Mutating a nanobody against the CRISPR-associated endoribonuclease Cas2

Target, bacterial Cas2: MWMTVMFDLPVVEKAEQKAATAFRNTLLDMGFEMAQFSVYMRFCSSQGEVDTYSKRVEAALPEGGKVNILTFTDRQYERIQTFHGRNRQTPQKAPDQYDLF

Starting nanobody: QVQLVESGGGLVQAGGSLRLSCAASGFTVSKYLMGWYRQAPGKQRELVAAINFEGSTKYGDSVKGRFTISRGNAKNTVYLQMNSLSVEDTAVYYCARSNGLFVDEFTESTINYWGQGTQVTVSS

Folding the sequences together gives this model.
Amino acid sequence: MWMTVMFDLPVVEKAEQKAATAFRNTLLDMGFEMAQFSVYMRFCSSQGEVDTYSKRVEAALPEGGKVNILTFTDRQYERIQTFHGRNRQTPQKAPDQYDLF
Amino acid sequence: QVQLVESGGGLVQAGGSLRLSCAASGFTVSKYLMGWYRQAPGKQRELVAAINFEGSTKYGDSVKGRFTISRGNAKNTVYLQMNSLSVEDTAVYYCARSNGLFVDEFTESTINYWGQGTQVTVSS
Repeated sequence: MWMTVMFDLPVVEKAEQKAATAFRNTLLDMGFEMAQFSVYMRFCSSQGEVDTYSKRVEAALPEGGKVNILTFTDRQYERIQTFHGRNRQTPQKAPDQYDLF
Repeated sequence: QVQLVESGGGLVQAGGSLRLSCAASGFTVSKYLMGWYRQAPGKQRELVAAINFEGSTKYGDSVKGRFTISRGNAKNTVYLQMNSLSVEDTAVYYCARSNGLFVDEFTESTINYWGQGTQVTVSS
């Protein structure tokens, strides 16, 4: 399973910028990796792990803005389409799993 | 196992040019705030340049207009093109990675990885 955290945080004031940076660093410390600006993804081995990290993300929320937490199956993750401009990239592979071959 | 390895330093005549390279391993440079600091003998480290995920850049006042930071994502490398060099540019140049989001956050307090440095010596 894969967790995705997407955020749109206020960044006009210096205090807001500092809060946004702190939230990113908290996500990195939890093992999230940046997929693209303001979009972070983590592999989770179970629904229980998703629930645990969802609570941790909620506890770390900055005061303002909007944050979405999404979950995907490994097969949905492998079907993510990625483009650089109009050029399609090779899809990312999920972590090694018994049913992959 | 984050590593930053600088290269391209050396001796150059005043008015000359050099291009520094910072080869990164253990992470993807386009996902981090990257940049260069320098330290001349007896002086404090000073900002040279920074580049973020979206390609926004910042330069130290003493190098603005002469130096250009860029990255080669295919080679996972950050570059510093240095033109119109003067003796005041003589220093050890360090590549660095920060966990900041914005180029203004490229500071010694937010930098979590430093390269070993490469010497640039400008002769008059």

The site combined a helical face of Cas2 with neighbouring strand and loop residues. The nanobody's CDR3 lay against target V11, K14, Q17, A20, T21 and R24, while CDR1 met target R24 and M34, and CDR2 covered target M34 and F37. Numbering is sequential along each chain, not by an antibody scheme.

All structures and effects on binding were judgments of a computer model, not measurements. Each mutant was made from, and compared with, the incumbent, meaning the best design so far.

1. The nanobody mutations F to D at position 53 and G to T at position 100 were together predicted to be deleterious. F53 had rested on target M34 and F37, and G100 had grazed target T21 and R24; the mutant could not be placed reliably. A carboxylate may suit that greasy patch poorly, but neither mutation was tested alone.

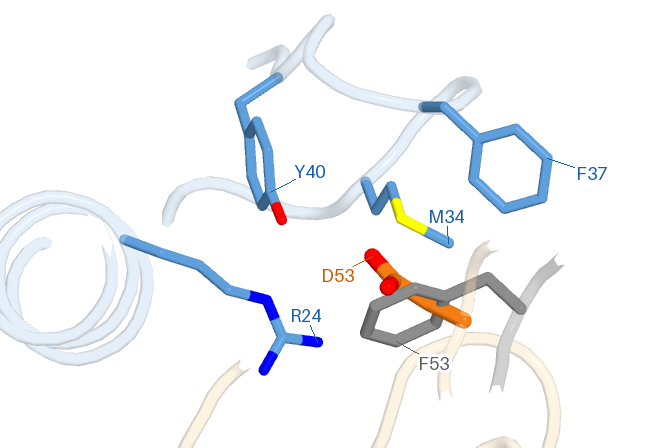
F to D at position 53 is shown by target R24, M34, F37 and Y40, with the old side chain gray, the new one orange and target residues blue. The close-ups each come from a single predicted structure, whose polar contacts are dashed; the text counts only contacts that most of the models share.

2. With F to M at position 53, the modelled interface improved, and this mutant became the incumbent. Methionine kept target M34 and touched R24 in place of F37. Nanobody L101 picked up target F37, while N99 lost its backbone hydrogen bond to target R24. A flexible nonpolar chain may fit here better than a rigid ring.

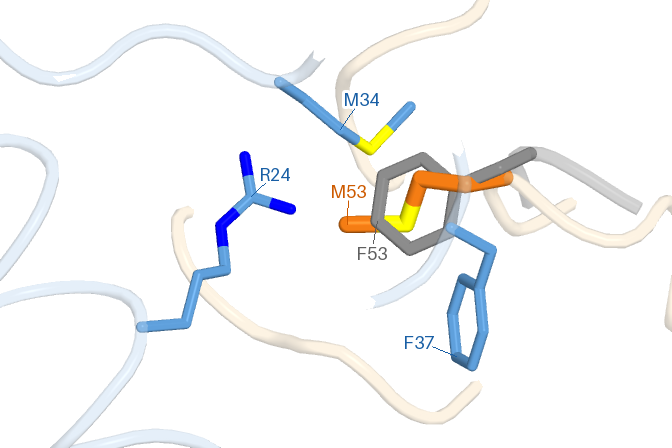
F to M at position 53 is shown by target R24, M34 and F37.

3. S to G at position 30 was predicted to be neutral and was not kept. Both residues only brushed target M34, suggesting that this CDR1 side chain contributed little.

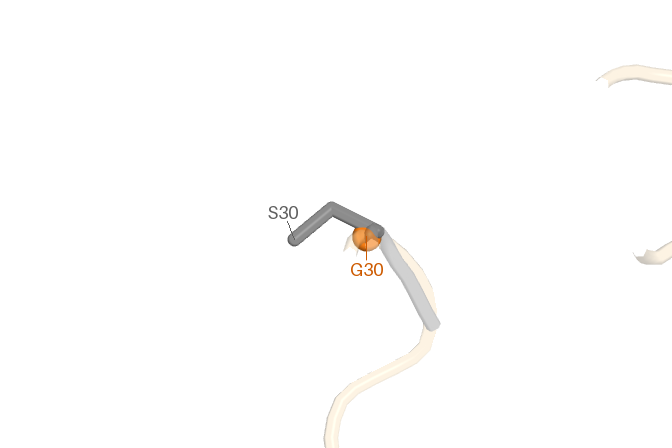
S to G at position 30 is shown with no target residue near enough to draw.

4. A mutant with Y to Q at position 32 and L to F at position 101 scored far below the incumbent. Y32 had only skimmed target R24 and L28, whereas L101 had nestled among target A20, T21, R24 and F37. No dependable binding arrangement emerged. The ring may have crowded the leucine's niche, though losing the tyrosine could also have mattered.

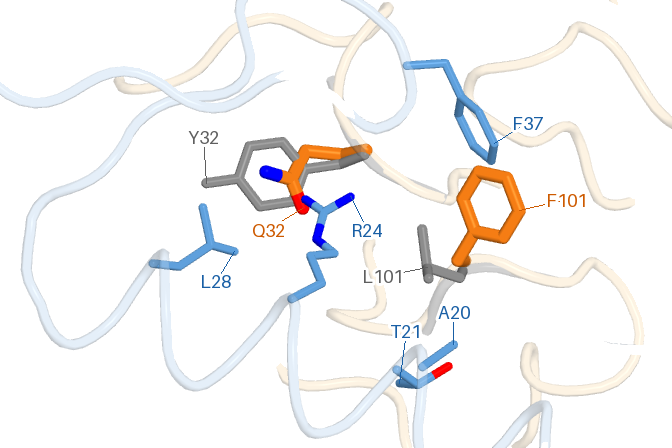
L to F at position 101 and Y to Q at position 32 are overlaid on the earlier pose, by target A20, T21, R24, L28 and F37.

5. E to K at position 54 was predicted to be beneficial and was carried forward. This CDR2 position leaned on target F37 before and after, and nanobody N99 regained its backbone hydrogen bond to target R24. Lysine formed no salt bridge, so the charge reversal may have acted indirectly.

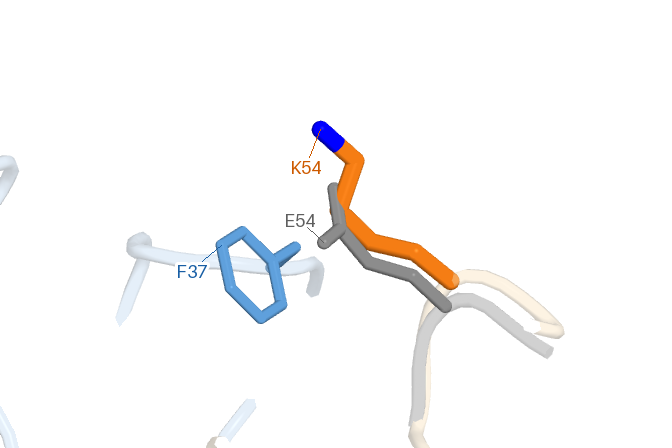
E to K at position 54 is shown by target F37.

6. After K to E at position 54 and L to I at position 101, the modelled interface deteriorated. Position 54 still touched target F37, while isoleucine kept target T21, R24 and F37 but lost A20. Undoing the previous gain could alone explain the result, leaving isoleucine's effect uncertain.

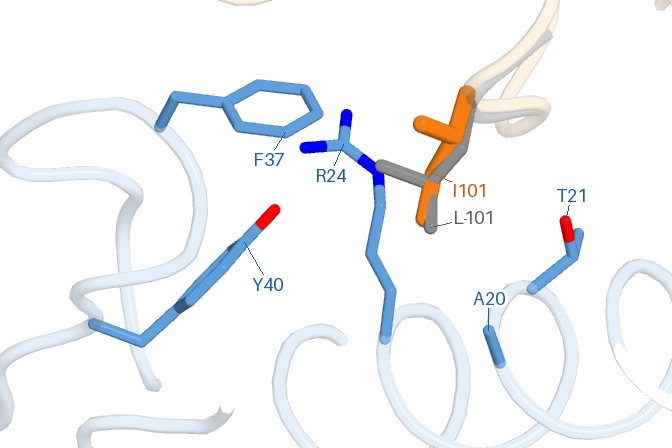
L to I at position 101 is shown by target A20, T21, R24, F37 and Y40.

7. K to I at position 54 made the nanobody much less likely to bind, by the model. Lysine had lain against target F37, but the mutant had no trustworthy placement. Isoleucine branches next to the backbone, which this loop may accommodate poorly.

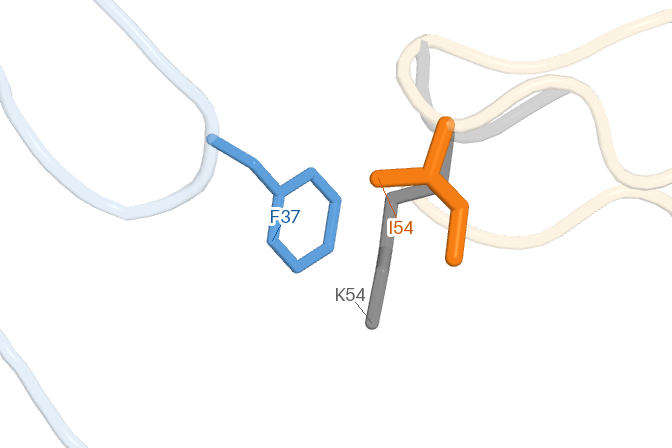
K to I at position 54 is overlaid on the earlier pose, by target F37.

8. F to N at position 102 was predicted to be very harmful. The CDR3 ring had covered target V11 and Q17, whereas asparagine scarcely reached Q17. A small polar amide probably could not replace that broad nonpolar surface.

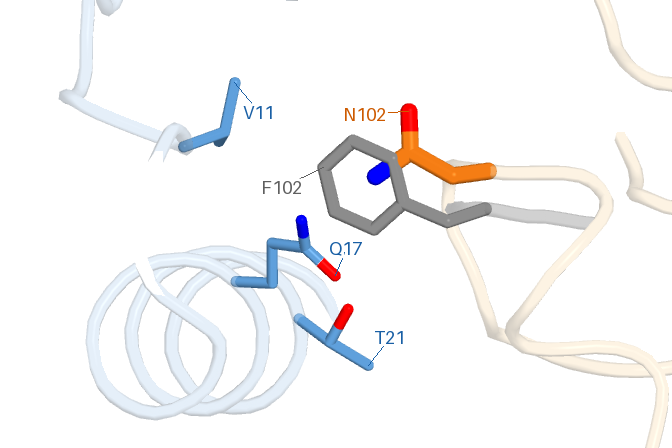
F to N at position 102 is shown by target V11, Q17 and T21.

9. The mutant with K to W at position 31 scored far below the incumbent. Tryptophan kept the backbone hydrogen bond to target R24 and spread over target M34, A35 and Q36, but lacked lysine's hydrogen bond to the M34 backbone. Nanobody M53 also left target R24, and L101 left target F37. The wider packing apparently could not offset these losses.

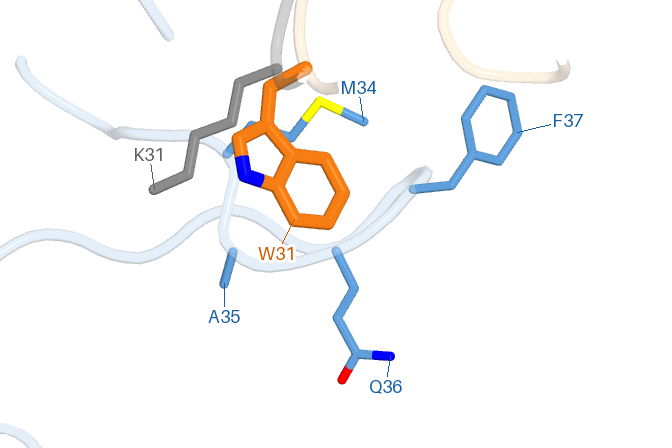
K to W at position 31 is shown by target M34, A35, Q36 and F37.

10. M to Y at position 53 was predicted to be deleterious. In this incumbent, methionine touched target R24, M34 and F37; tyrosine kept only M34 and F37. Nanobody L101 lost target A20 and F37, although F102 reached target A20 and N99 gained a backbone hydrogen bond to target N25. The stiff ring may have disturbed the neighbouring packing.

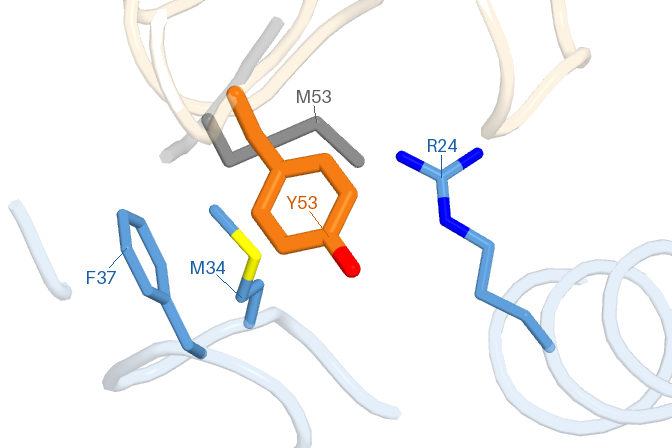
M to Y at position 53 is shown by target R24, M34 and F37.

11. With F to S at position 102, the modelled interface deteriorated sharply. Serine lost target V11 and only grazed Q17. Nanobody L101 came off target F37, and the salt bridge from nanobody D104 to target K14 broke, suggesting that the ring had helped position the surrounding loop.

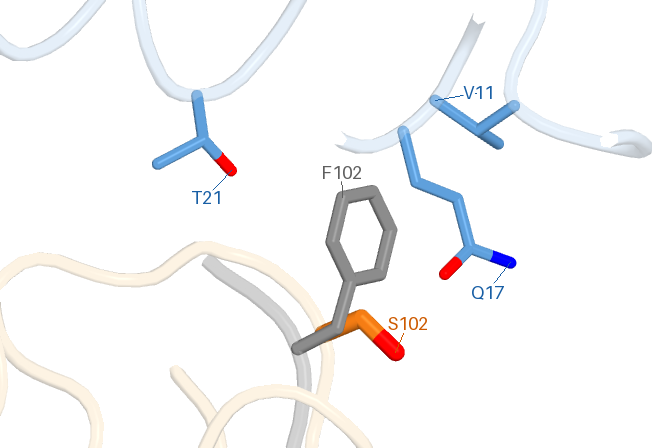
F to S at position 102 is shown by target V11, Q17 and T21.

12. K to D at position 31 left the nanobody less likely to bind, by the model. Aspartate retained the backbone bond to target R24 and the packing on M34, but not the hydrogen bond to the M34 backbone, plausibly because its short side chain cannot donate one. Nanobody M53 lost target R24, L101 lost target F37, and the N99 backbone bond moved from target R24 to N25.

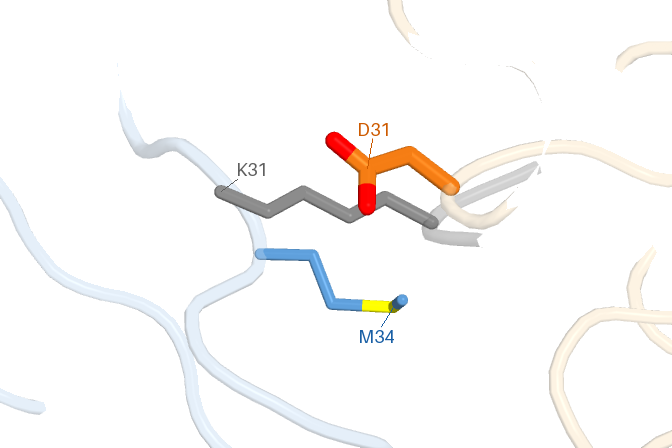
K to D at position 31 is shown by target M34.

13. L to R at position 101 was predicted to be strongly deleterious. Leucine had fitted against target A20, T21, R24 and F37, and no convincing complex was found with arginine. A long cation probably suits neither the nonpolar packing nor the nearby positive charge of target R24.

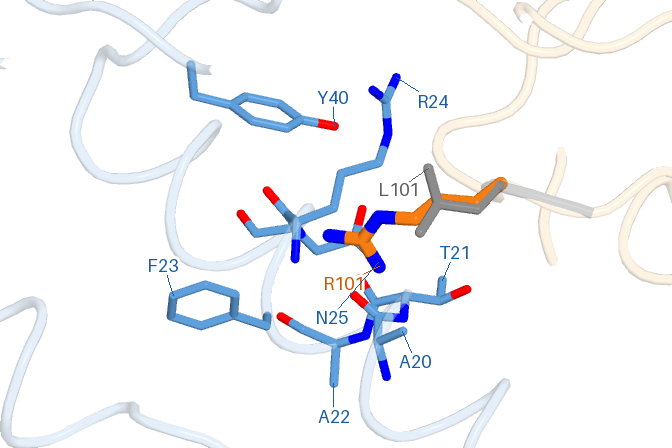
L to R at position 101 is overlaid on the earlier pose, by target A20 through N25 and Y40.

14. Combining G to D at position 100 with I to V at position 111 improved the modelled interface, and both were kept. Where glycine had hardly met the helix, aspartate lay against target T21 and hydrogen-bonded to target N25. Nanobody L101 added a backbone hydrogen bond to target T21. Position 111 had no lasting target contact either way, so aspartate is the likelier cause, though it was not isolated.

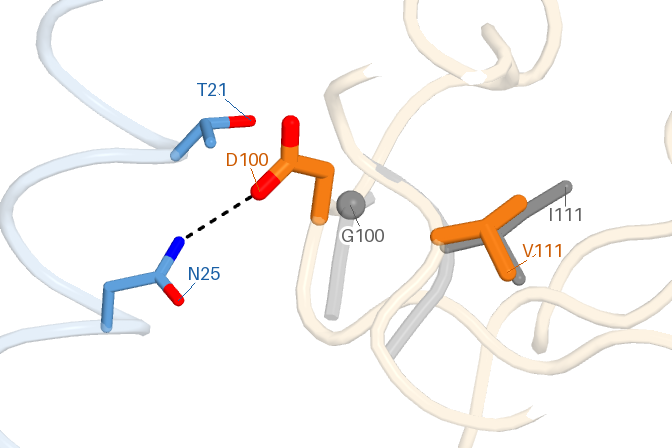
G to D at position 100 and I to V at position 111 are shown with target T21 and N25.

15. M to Y at position 53, made in the new incumbent, scored below it. Tyrosine again held target M34 and F37 but gave up R24, supporting the idea that methionine's reach to that arginine mattered.

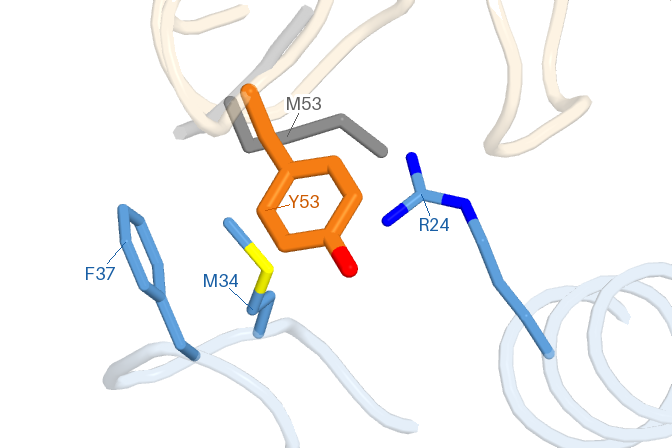
M to Y at position 53 is shown by target R24, M34 and F37.

16. K to L at position 54 was predicted to be harmless, but with no gain the incumbent stayed. Leucine, like lysine, rested on target F37. A positive charge therefore seemed unnecessary, and isoleucine's earlier result more likely reflected its shape than its greasiness.

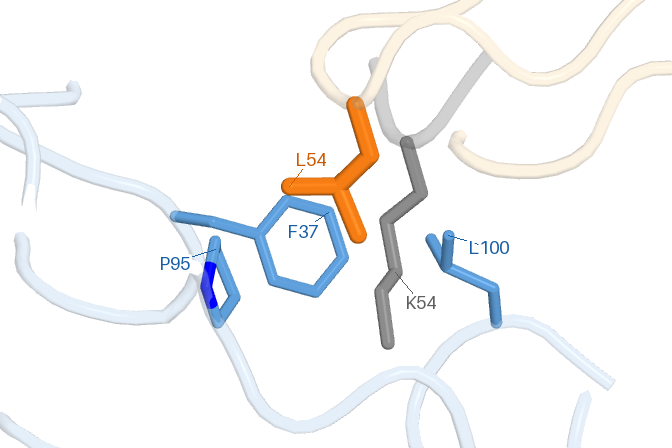
K to L at position 54 is shown by target F37, P95 and L100.

17. F to T at position 102 made binding far less likely, by the model. Threonine still touched target V11 and Q17, and nanobody E105 gained contact with target Q17, but D104 lost its salt bridge to target K14. Touching the same residues with a smaller side chain apparently did not substitute for the ring.

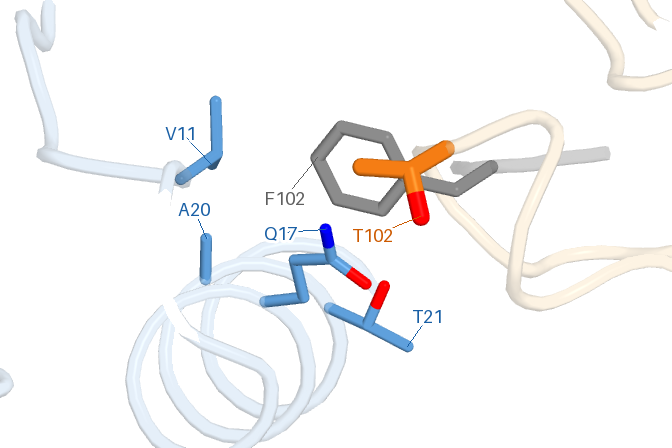
F to T at position 102 is shown by target V11, Q17, A20 and T21.

18. N to D at position 99 with L to A at position 101 scored far below the incumbent. N99 had bonded through backbone to target R24 and touched L28, while L101 had held target A20, T21 and R24; both replacements only brushed the helix. The nanobody shifted: its D100 hydrogen bond moved from target N25 to T21, and its E105 gave up bonding to target T21 and replaced D104 at target K14. Removing leucine's bulk may have unseated the loop, but the two mutations cannot be separated.

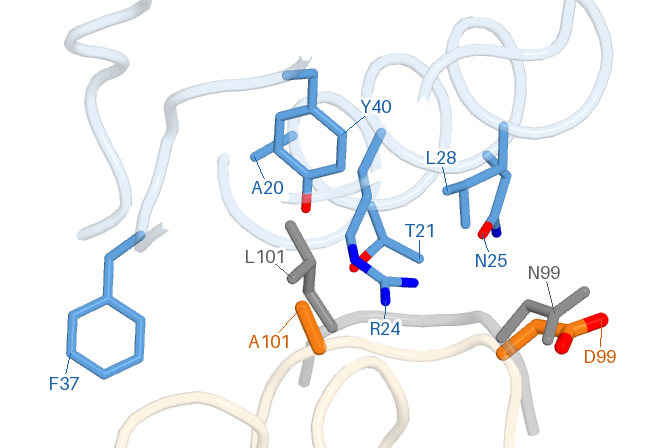
L to A at position 101 and N to D at position 99 are shown by target A20, T21, R24, N25, L28, F37 and Y40.

The best design overall was mutant 14: QVQLVESGGGLVQAGGSLRLSCAASGFTVSKYLMGWYRQAPGKQRELVAAINMKGSTKYGDSVKGRFTISRGNAKNTVYLQMNSLSVEDTAVYYCARSNDLFVDEFTESTVNYWGQGTQVTVSS

It carried F to M at position 53, E to K at position 54, G to D at position 100 and I to V at position 111. It scored far above the starting nanobody, and its predicted interface was moderately confident.

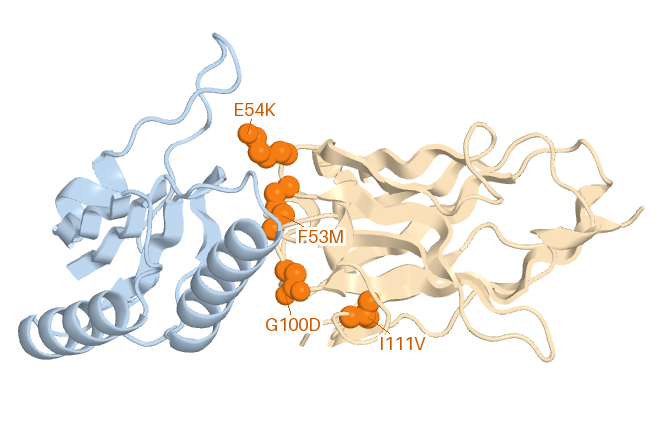
The final complex is shown with Cas2 pale blue, the nanobody pale orange and the side chains that differ from the start as orange spheres.

Along the Cas2 helix, the predictions favored a nonpolar CDR3 pair: L101 against target A20, T21 and R24, and the large ring of F102 over target V11 and Q17. Polar contacts framed that pair, from nanobody N99 to target R24, D100 to target N25, D104 to target K14 and E105 to target T21. At the strands, they favored lysine at position 31 to bond with the target M34 backbone, flexible methionine at 53 across target R24, M34 and F37, and lysine or leucine at 54 against target F37.

The predictions argued against small polar residues at nanobody position 102, arginine at 101, tryptophan or aspartate at 31, phenylalanine or tyrosine at 53, and glutamate or isoleucine at 54. Other replacements for L101 scored lower too, though only tested alongside second mutations, so leucine remained the best-supported choice there.